Editing a minibinder against a putative Mov34/MPN/PAD-1 protein

The target is a putative Mov34/MPN/PAD-1 protein from Alphaproteobacteria. The site spans two helical stretches and nearby loops, with a mix of charged and nonpolar side chains.

Target sequence: MILSQADFDRLLDFTKQAHPEECCGLIVGDGETVERLMPSANISTGDKTKSFELDPKVRFELIRESGERSLMGFYHSHPNGNPFPSKTDRSMVYEPELLWVITTCKEIKAFRFNETNQDFEEIPIRVKL

The starting minibinder, 82 residues long: SAEERRERRREIVRRFARENARRVVAEHPPGATLDEVDDGFFDAFDPPVAEIRRLAADPKEAQRLIGLFLIVGAATIREAMQ

Predicted complex (target, then binder):
């Protein structure tokens, strides 16, 4: 996944601004290079320090603007500082082609779900200027 | 099995999305734009979403099923308007 320095910094800032709650949103681009971050309100009715739910209207707006081909995946933060997928994250995968980006206040990791292994595989992030 | 129940719920949501999308298309005159029909689908969004939340086994599955509803609904509108 290729990400601008500005978008990398913006993800860390979103995480810090939402702390101790989880932030979330869409990652939009050409399938490899991130072109836009689309922040979503966290509409979880549970404990937002440990859970997130994307506002579905954000994804519908993306589909209206450009169709779904530009959707690369989703991001959400882990306020506890653990940048790896939880057991809960593993149970939620039904769109294995979409990337999972997990951010903390200090680091960002990206994952793709491997259907053969039924687990996430970390993918490299390359930051461009 | 649990997986068979999850797949059954996904199929229910796909059918529900197509039915809602086709209803919205049918409520618009033949000259309506895609933007007008998309607005109609968006305006009718909350009742179907509430049904999906009741159908889902938990809130995380609800999020996934709502995503599926949106994808299938939008595709159905575009297909019907070709």
């Amino acid at each position: 996944m290729i990400l601008s320095q500005a978008d990398f910094d913006r993800l860390l800032d979103f995480t810090k601004q939402a702390h101790p709650e989880e932030c979330c949103g869409l990652i939009v681009g050409d399938g490899e290079t991130v072109e836009r971050l689309m922040p979503s309100a966290n509409i979880s009715t549970g404990d937002k320090t440990k859970s997130f739910e994307l506002d579905p209207k954000v994804r519908f707006e993306l589909i209206r603007e450009s169709g779904e081909r530009s959707l690369m995946g989703f991001y959400h933060s882990h306020p506890n500082g653990n940048p790896f997928p939880s057991k809960t994250d593993r149970s939620m995968v039904y769109e294995p082609e979409l990337l999972w980006v997990i951010t903390t206040c200090k680091e960002i990791k990206a994952f793709r779900f491997n259907e053969t292994n039924q687990d996430f595989e970390e993918i490299p992030i390359r930051v461009k200027l | 099995s649990a997986e068979e129940r999850r797949e059954r719920r996904r199929e229910i949501v796909r059918r529900f999305a197509r039915e809602n999308a086709r209803r919205v298309v049918a409520e618009h005159p033949p000259g309506a734009t895609l933007d007008e029909v998309d607005d109609g689908f968006f305006d009718a969004f909350d009742p179907p979403v509430a049904e999906i939340r009741r159908l889902a086994a938990d809130p995380k599955e609800a999020q996934r099923l709502i995503g599926l509803f949106l994808i299938v609904g939008a595709a159905t509108i575009r297909e019907a308007m070709q």

Every structure and outcome here is computed, not measured. Each mutant is made from the baseline, the best design so far, and compared with it. Edits always refer to the binder.

Would Arg64Ile with Leu70Lys hurt the binder's grip? Yes, predicted binding is far weaker. In the baseline's third helix, Arg64 hydrogen-bonds to the backbone of target Met92, while Leu70 rests on target Pro56, Arg59 and Phe60. The mutant cannot be placed reliably, and either edit could be responsible.

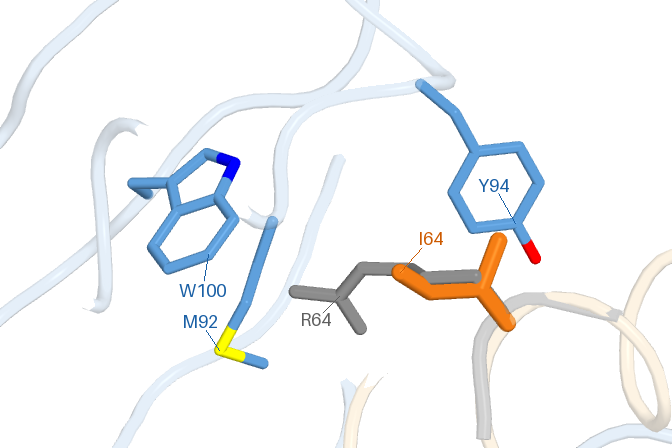
Arg64Ile overlaid on the baseline pose, with the old side chain gray, the new one orange, and target Met92, Tyr94 and Trp100 blue. These views use one predicted model apiece and draw its polar contacts as dashes; a bond that most other predictions lack is treated as absent in the text.

What would you expect Arg53Lys to do to binding? It is predicted to weaken it greatly. The binder's Arg53, in the second helix, forms a salt bridge with target Glu53. Lysine keeps the charge but yields no trustworthy complex, suggesting that arginine's reach or hydrogen-bonding geometry matters.

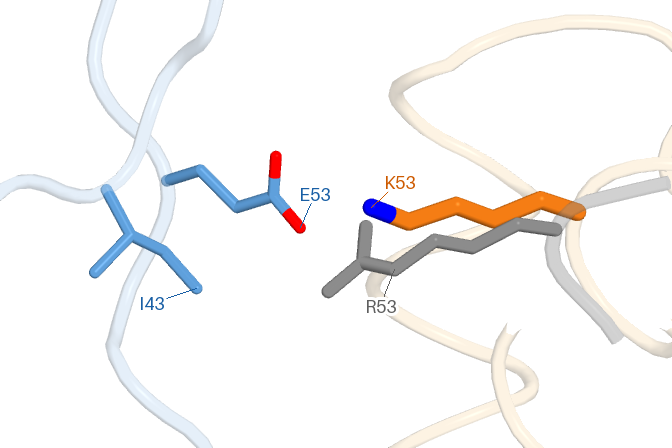
Arg53Lys with target Ile43 and Glu53.

What's the verdict on Phe41Arg with Phe42Tyr? Unfavorable: much weaker modelled binding. Both second-helix rings originally lie against target Phe60, and the one at 42 also meets target Lys57. Added polarity may spoil this patch, though the mutant's placement is too uncertain to tell.

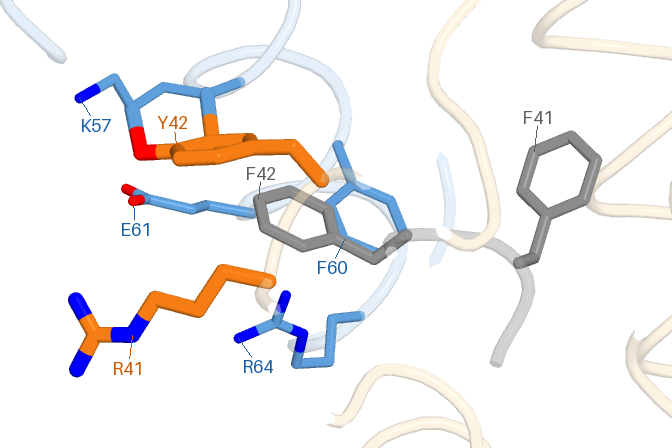
Phe41Arg and Phe42Tyr with target Lys57, Phe60, Glu61 and Arg64.

Would Gln63Val loosen the binder's hold? Yes, the prediction is far worse. This third-helix glutamine sits against target Glu53. Short, nonpolar valine is plausibly a poor partner for that acid, but no dependable arrangement emerges to confirm it.

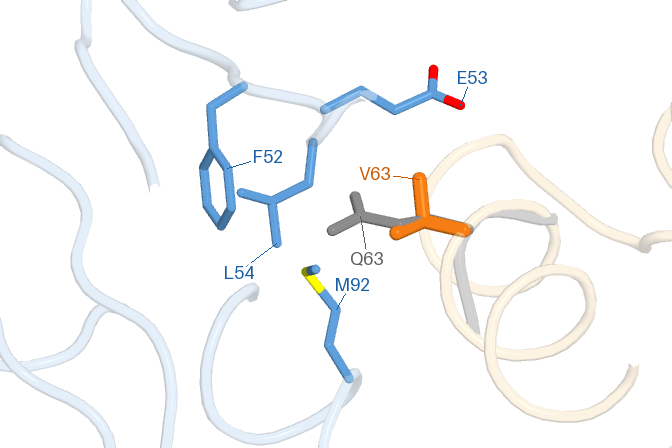
Gln63Val overlaid on the baseline pose, with target Phe52, Glu53, Leu54 and Met92.

How should Phe45Val affect binding? Expect it to weaken. The second-helix phenylalanine leans on target Lys57, and valine may be too short to replace it. The mutant's own contacts remain uncertain.

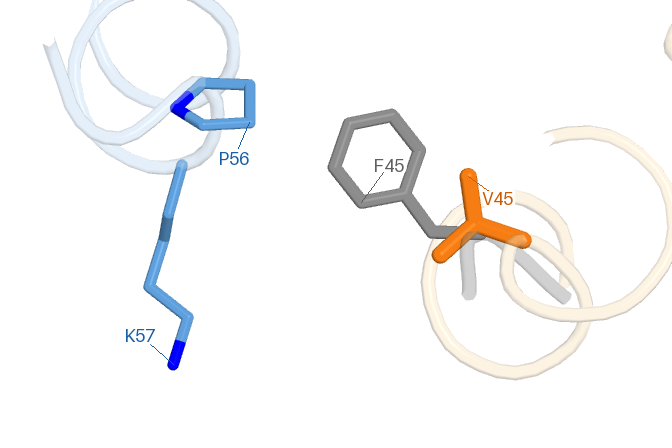
Phe45Val with target Pro56 and Lys57.

What's the call on Arg78Glu? Unfavorable, with a large predicted loss. This third-helix arginine only grazes target Ile63 and Arg64, and the mutant has no convincing placement. Such faint contacts do not explain the loss.

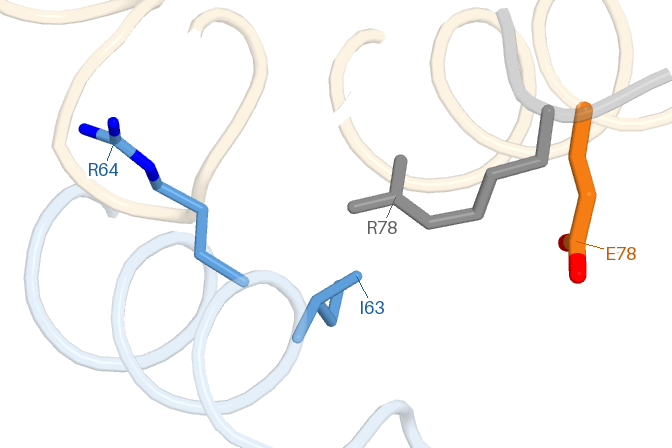
Arg78Glu overlaid on the baseline pose, with target Ile63 and Arg64.

Would Asp39Glu hurt the grip? Yes, computed binding weakens. The second-helix aspartate pairs with target Arg64. Glutamate carries the same charge one carbon farther out, which may suit the pairing less well, although its position is unresolved. The starting design remains the baseline.

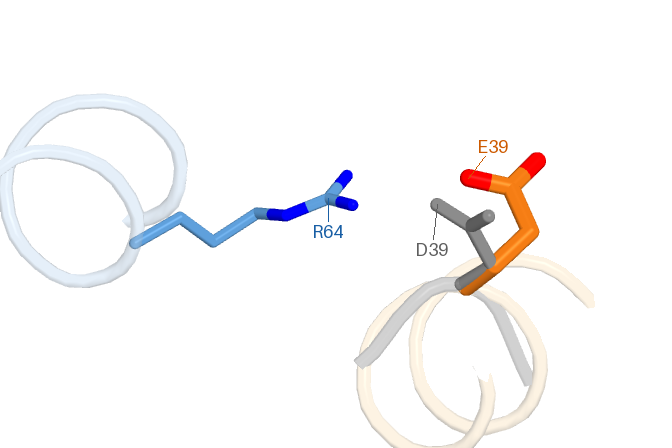
Asp39Glu overlaid on the baseline pose, with target Arg64.

What would you expect from Gly67Ile with Ile71Lys? Much stronger predicted binding. In the third helix, glycine hardly reaches target Tyr94, whereas isoleucine fits against target Arg59, Tyr94 and Glu95. Binder position 71 trades packing on target Arg59 for a salt bridge with target Glu68, despite that arginine's like charge nearby. Filling space and pairing charges may both help, but their shares cannot be separated. Both edits enter the baseline.

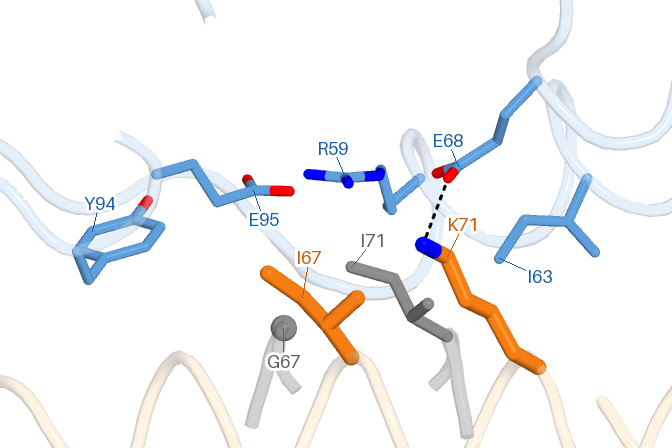
Gly67Ile and Ile71Lys with target Arg59, Ile63, Glu68, Tyr94 and Glu95.

What's the verdict on Arg53His? Unfavorable: weaker modelled binding. The salt bridge to target Glu53 becomes a hydrogen bond, and binder Asp35 and Asp39 lose their bridges to target Arg64. Together with the lysine result, this suggests the position needs both arginine's charge and its shape.

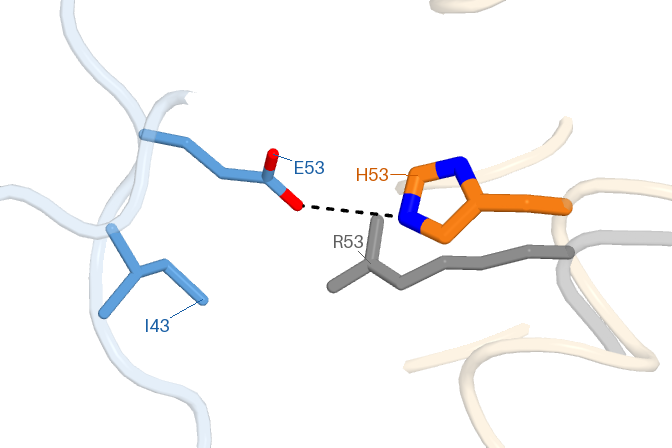
Arg53His with target Ile43 and Glu53.

Would Phe42Ser loosen the binder's hold? No, it is predicted to tighten it. Phenylalanine touches target Lys57, Phe60 and Glu61, while serine keeps only the Phe60 contact. A small polar residue may sit more easily beside those charges, though the contacts alone do not explain the gain. The edit joins the baseline.

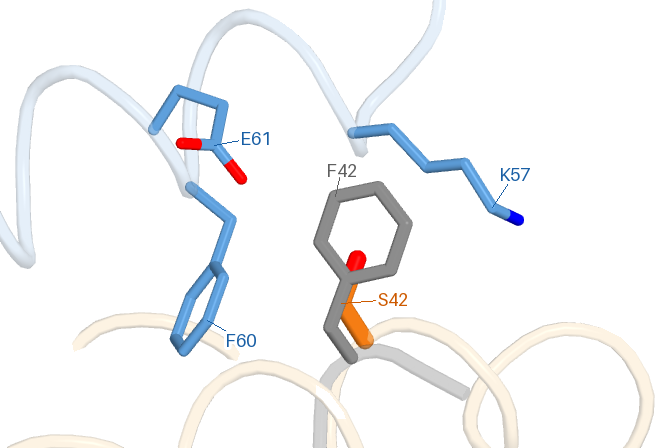
Phe42Ser with target Lys57, Phe60 and Glu61.

How should Phe41Val with Ile66Leu affect binding? Expect it to weaken sharply. Binder position 41 still meets target Phe60, and position 66, in the third helix, still meets target Pro56. Elsewhere, target Arg64 loses bonds to binder Asp35 and Asp39, while target Lys57 gains partners. The altered shapes may shift how the binder sits.

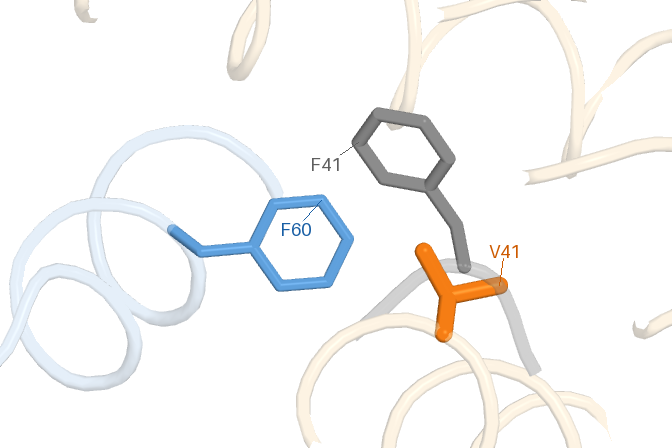
Phe41Val with target Phe60.

What's the call on Lys71Arg with Ala74Leu? Indifferent: no real predicted change. Arginine preserves the bridge to target Glu68. In the third helix, leucine presses on target Phe60, Ile63 and Arg64, where alanine only skims the first two. Binder Leu70 loses touch with target Ile63, however, perhaps offsetting that gain. Neither edit is kept.

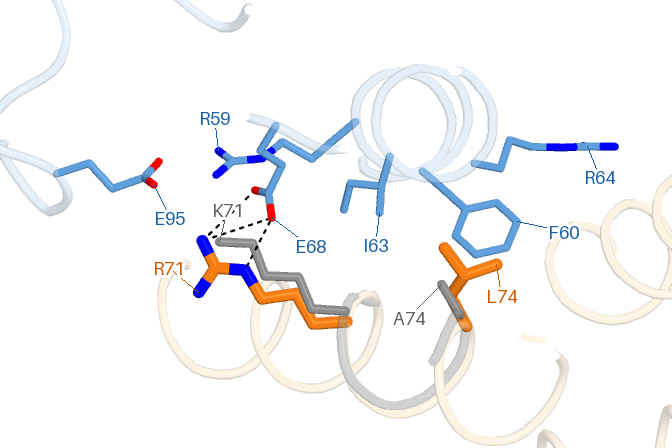
Lys71Arg and Ala74Leu with target Arg59, Phe60, Ile63, Arg64 and Glu68.

Would Ile67Trp with Ala74Val hurt the grip? Yes, computed binding is far weaker. Tryptophan stays on target Arg59 but abandons target Tyr94 and Glu95 for Ile63 and Glu68. Valine makes fuller contact than alanine with target Phe60 and Ile63. The ring may be too bulky for isoleucine's space, though neither edit is tested alone.

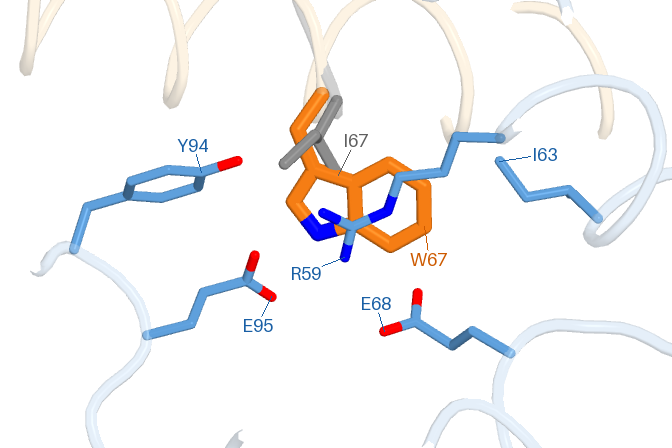
Ile67Trp with target Arg59, Ile63, Glu68, Tyr94 and Glu95.

What would you expect from Arg18Glu with Phe45Leu? Little change in predicted binding, so the baseline stands. Binder position 18, in the first helix, has no lasting target contact either way. Leucine retains target Lys57 but gives up target Pro56 and Phe60. Binder Val49 now meets that proline, possibly compensating.

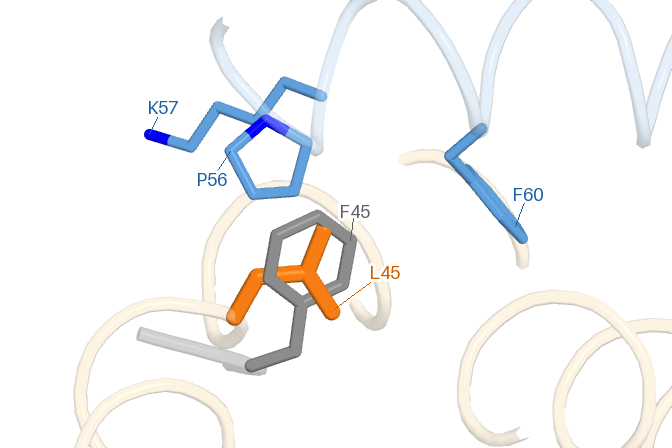
Phe45Leu with target Pro56, Lys57 and Phe60.

What's the verdict on Asp39Thr with Phe41Leu? Unfavorable: far weaker modelled binding. Threonine forfeits the salt bridge to target Arg64, while leucine still touches target Phe60. Binder Asp46 also loses its bridge to target Lys57. The lost charge pairs, the missing ring or both could account for the drop.

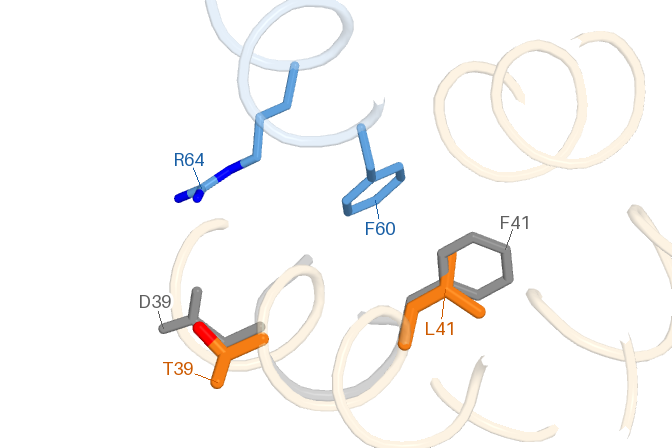
Asp39Thr and Phe41Leu with target Phe60 and Arg64.

Would Asp38Glu with Pro59Trp loosen the binder's hold? No, binding is predicted to stay steady. In the second helix, glutamate retains aspartate's contact with target Phe60 and its bridge to target Arg64. In the third, tryptophan keeps proline's partner, target Met92, and adds target Tyr94 and a hydrogen bond to target Glu53. The added contacts bring no clear net benefit, and neither edit is kept.

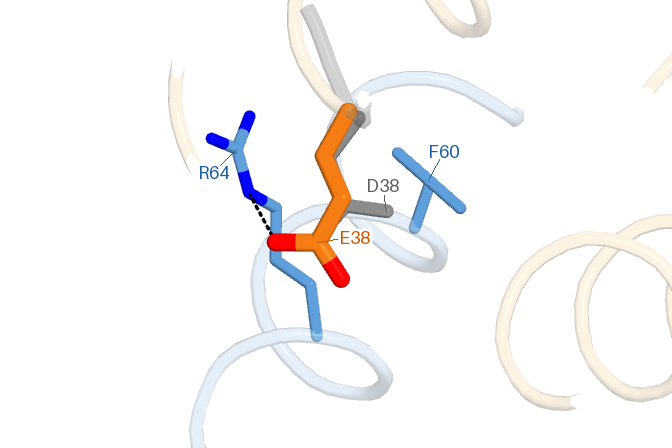
Asp38Glu with target Phe60 and Arg64.

How should Leu70Lys alone affect binding? Expect a large loss. The baseline's leucine nestles among target Pro56, Arg59, Phe60 and Ile63, whereas the mutant gives no reliable complex. Burying a positive charge in a largely nonpolar patch beside an arginine is probably costly.

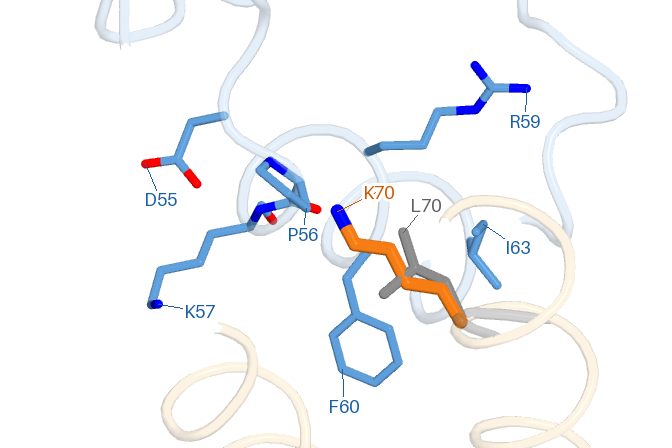
Leu70Lys overlaid on the baseline pose, with target Pro56, Arg59, Phe60 and Ile63.

What's the call on Val49Ile? Indifferent: about the same computed binding. The second-helix valine just brushes target Pro56, and isoleucine settles against it. That extra contact apparently adds little, and the baseline stands.

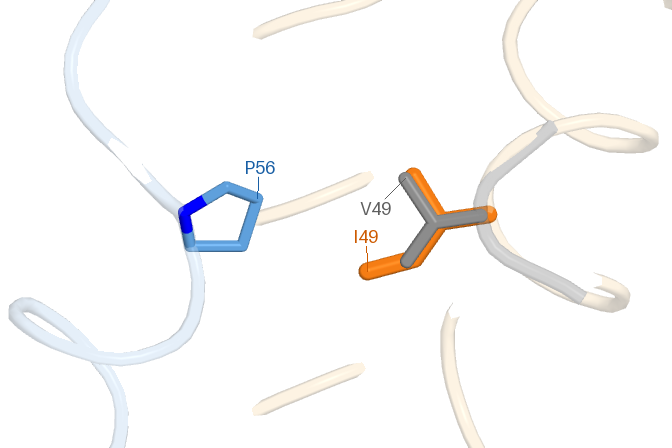
Val49Ile with target Pro56.

The best design overall carries Phe42Ser, Gly67Ile and Ile71Lys. Its predicted binding is far better than the start's, and its interface is modelled with confidence.

Its sequence: SAEERRERRREIVRRFARENARRVVAEHPPGATLDEVDDGFSDAFDPPVAEIRRLAADPKEAQRLIILFLKVGAATIREAMQ

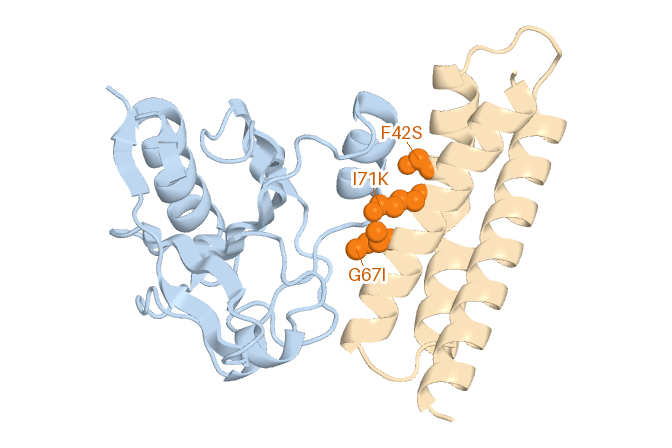
The whole final complex, with the target pale blue, the binder pale orange, and Phe42Ser, Gly67Ile and Ile71Lys as orange spheres.

Against this target, the predictions favor a nonpolar center: binder Phe41 on target Phe60, and binder Leu70 across target Pro56, Phe60 and Ile63. Binder position 45 suits a sizable nonpolar side chain, while position 42 does better with serine than phenylalanine. Isoleucine at binder position 67, reaching target Tyr94, is favored together with a positive residue at 71 facing target Glu68.

Around that center, they favor matched polar partners: binder Arg53 and Gln63 for target Glu53, and binder Asp39 with its acidic neighbors for target Arg64. They argue against lysine at binder position 70, valine at 45 or 63, and glutamate at 78, and, less directly, against tryptophan at 67 or removing the ring at 41. Even charge-preserving swaps are disfavored at binder positions 39 and 53, where geometry seems to matter too.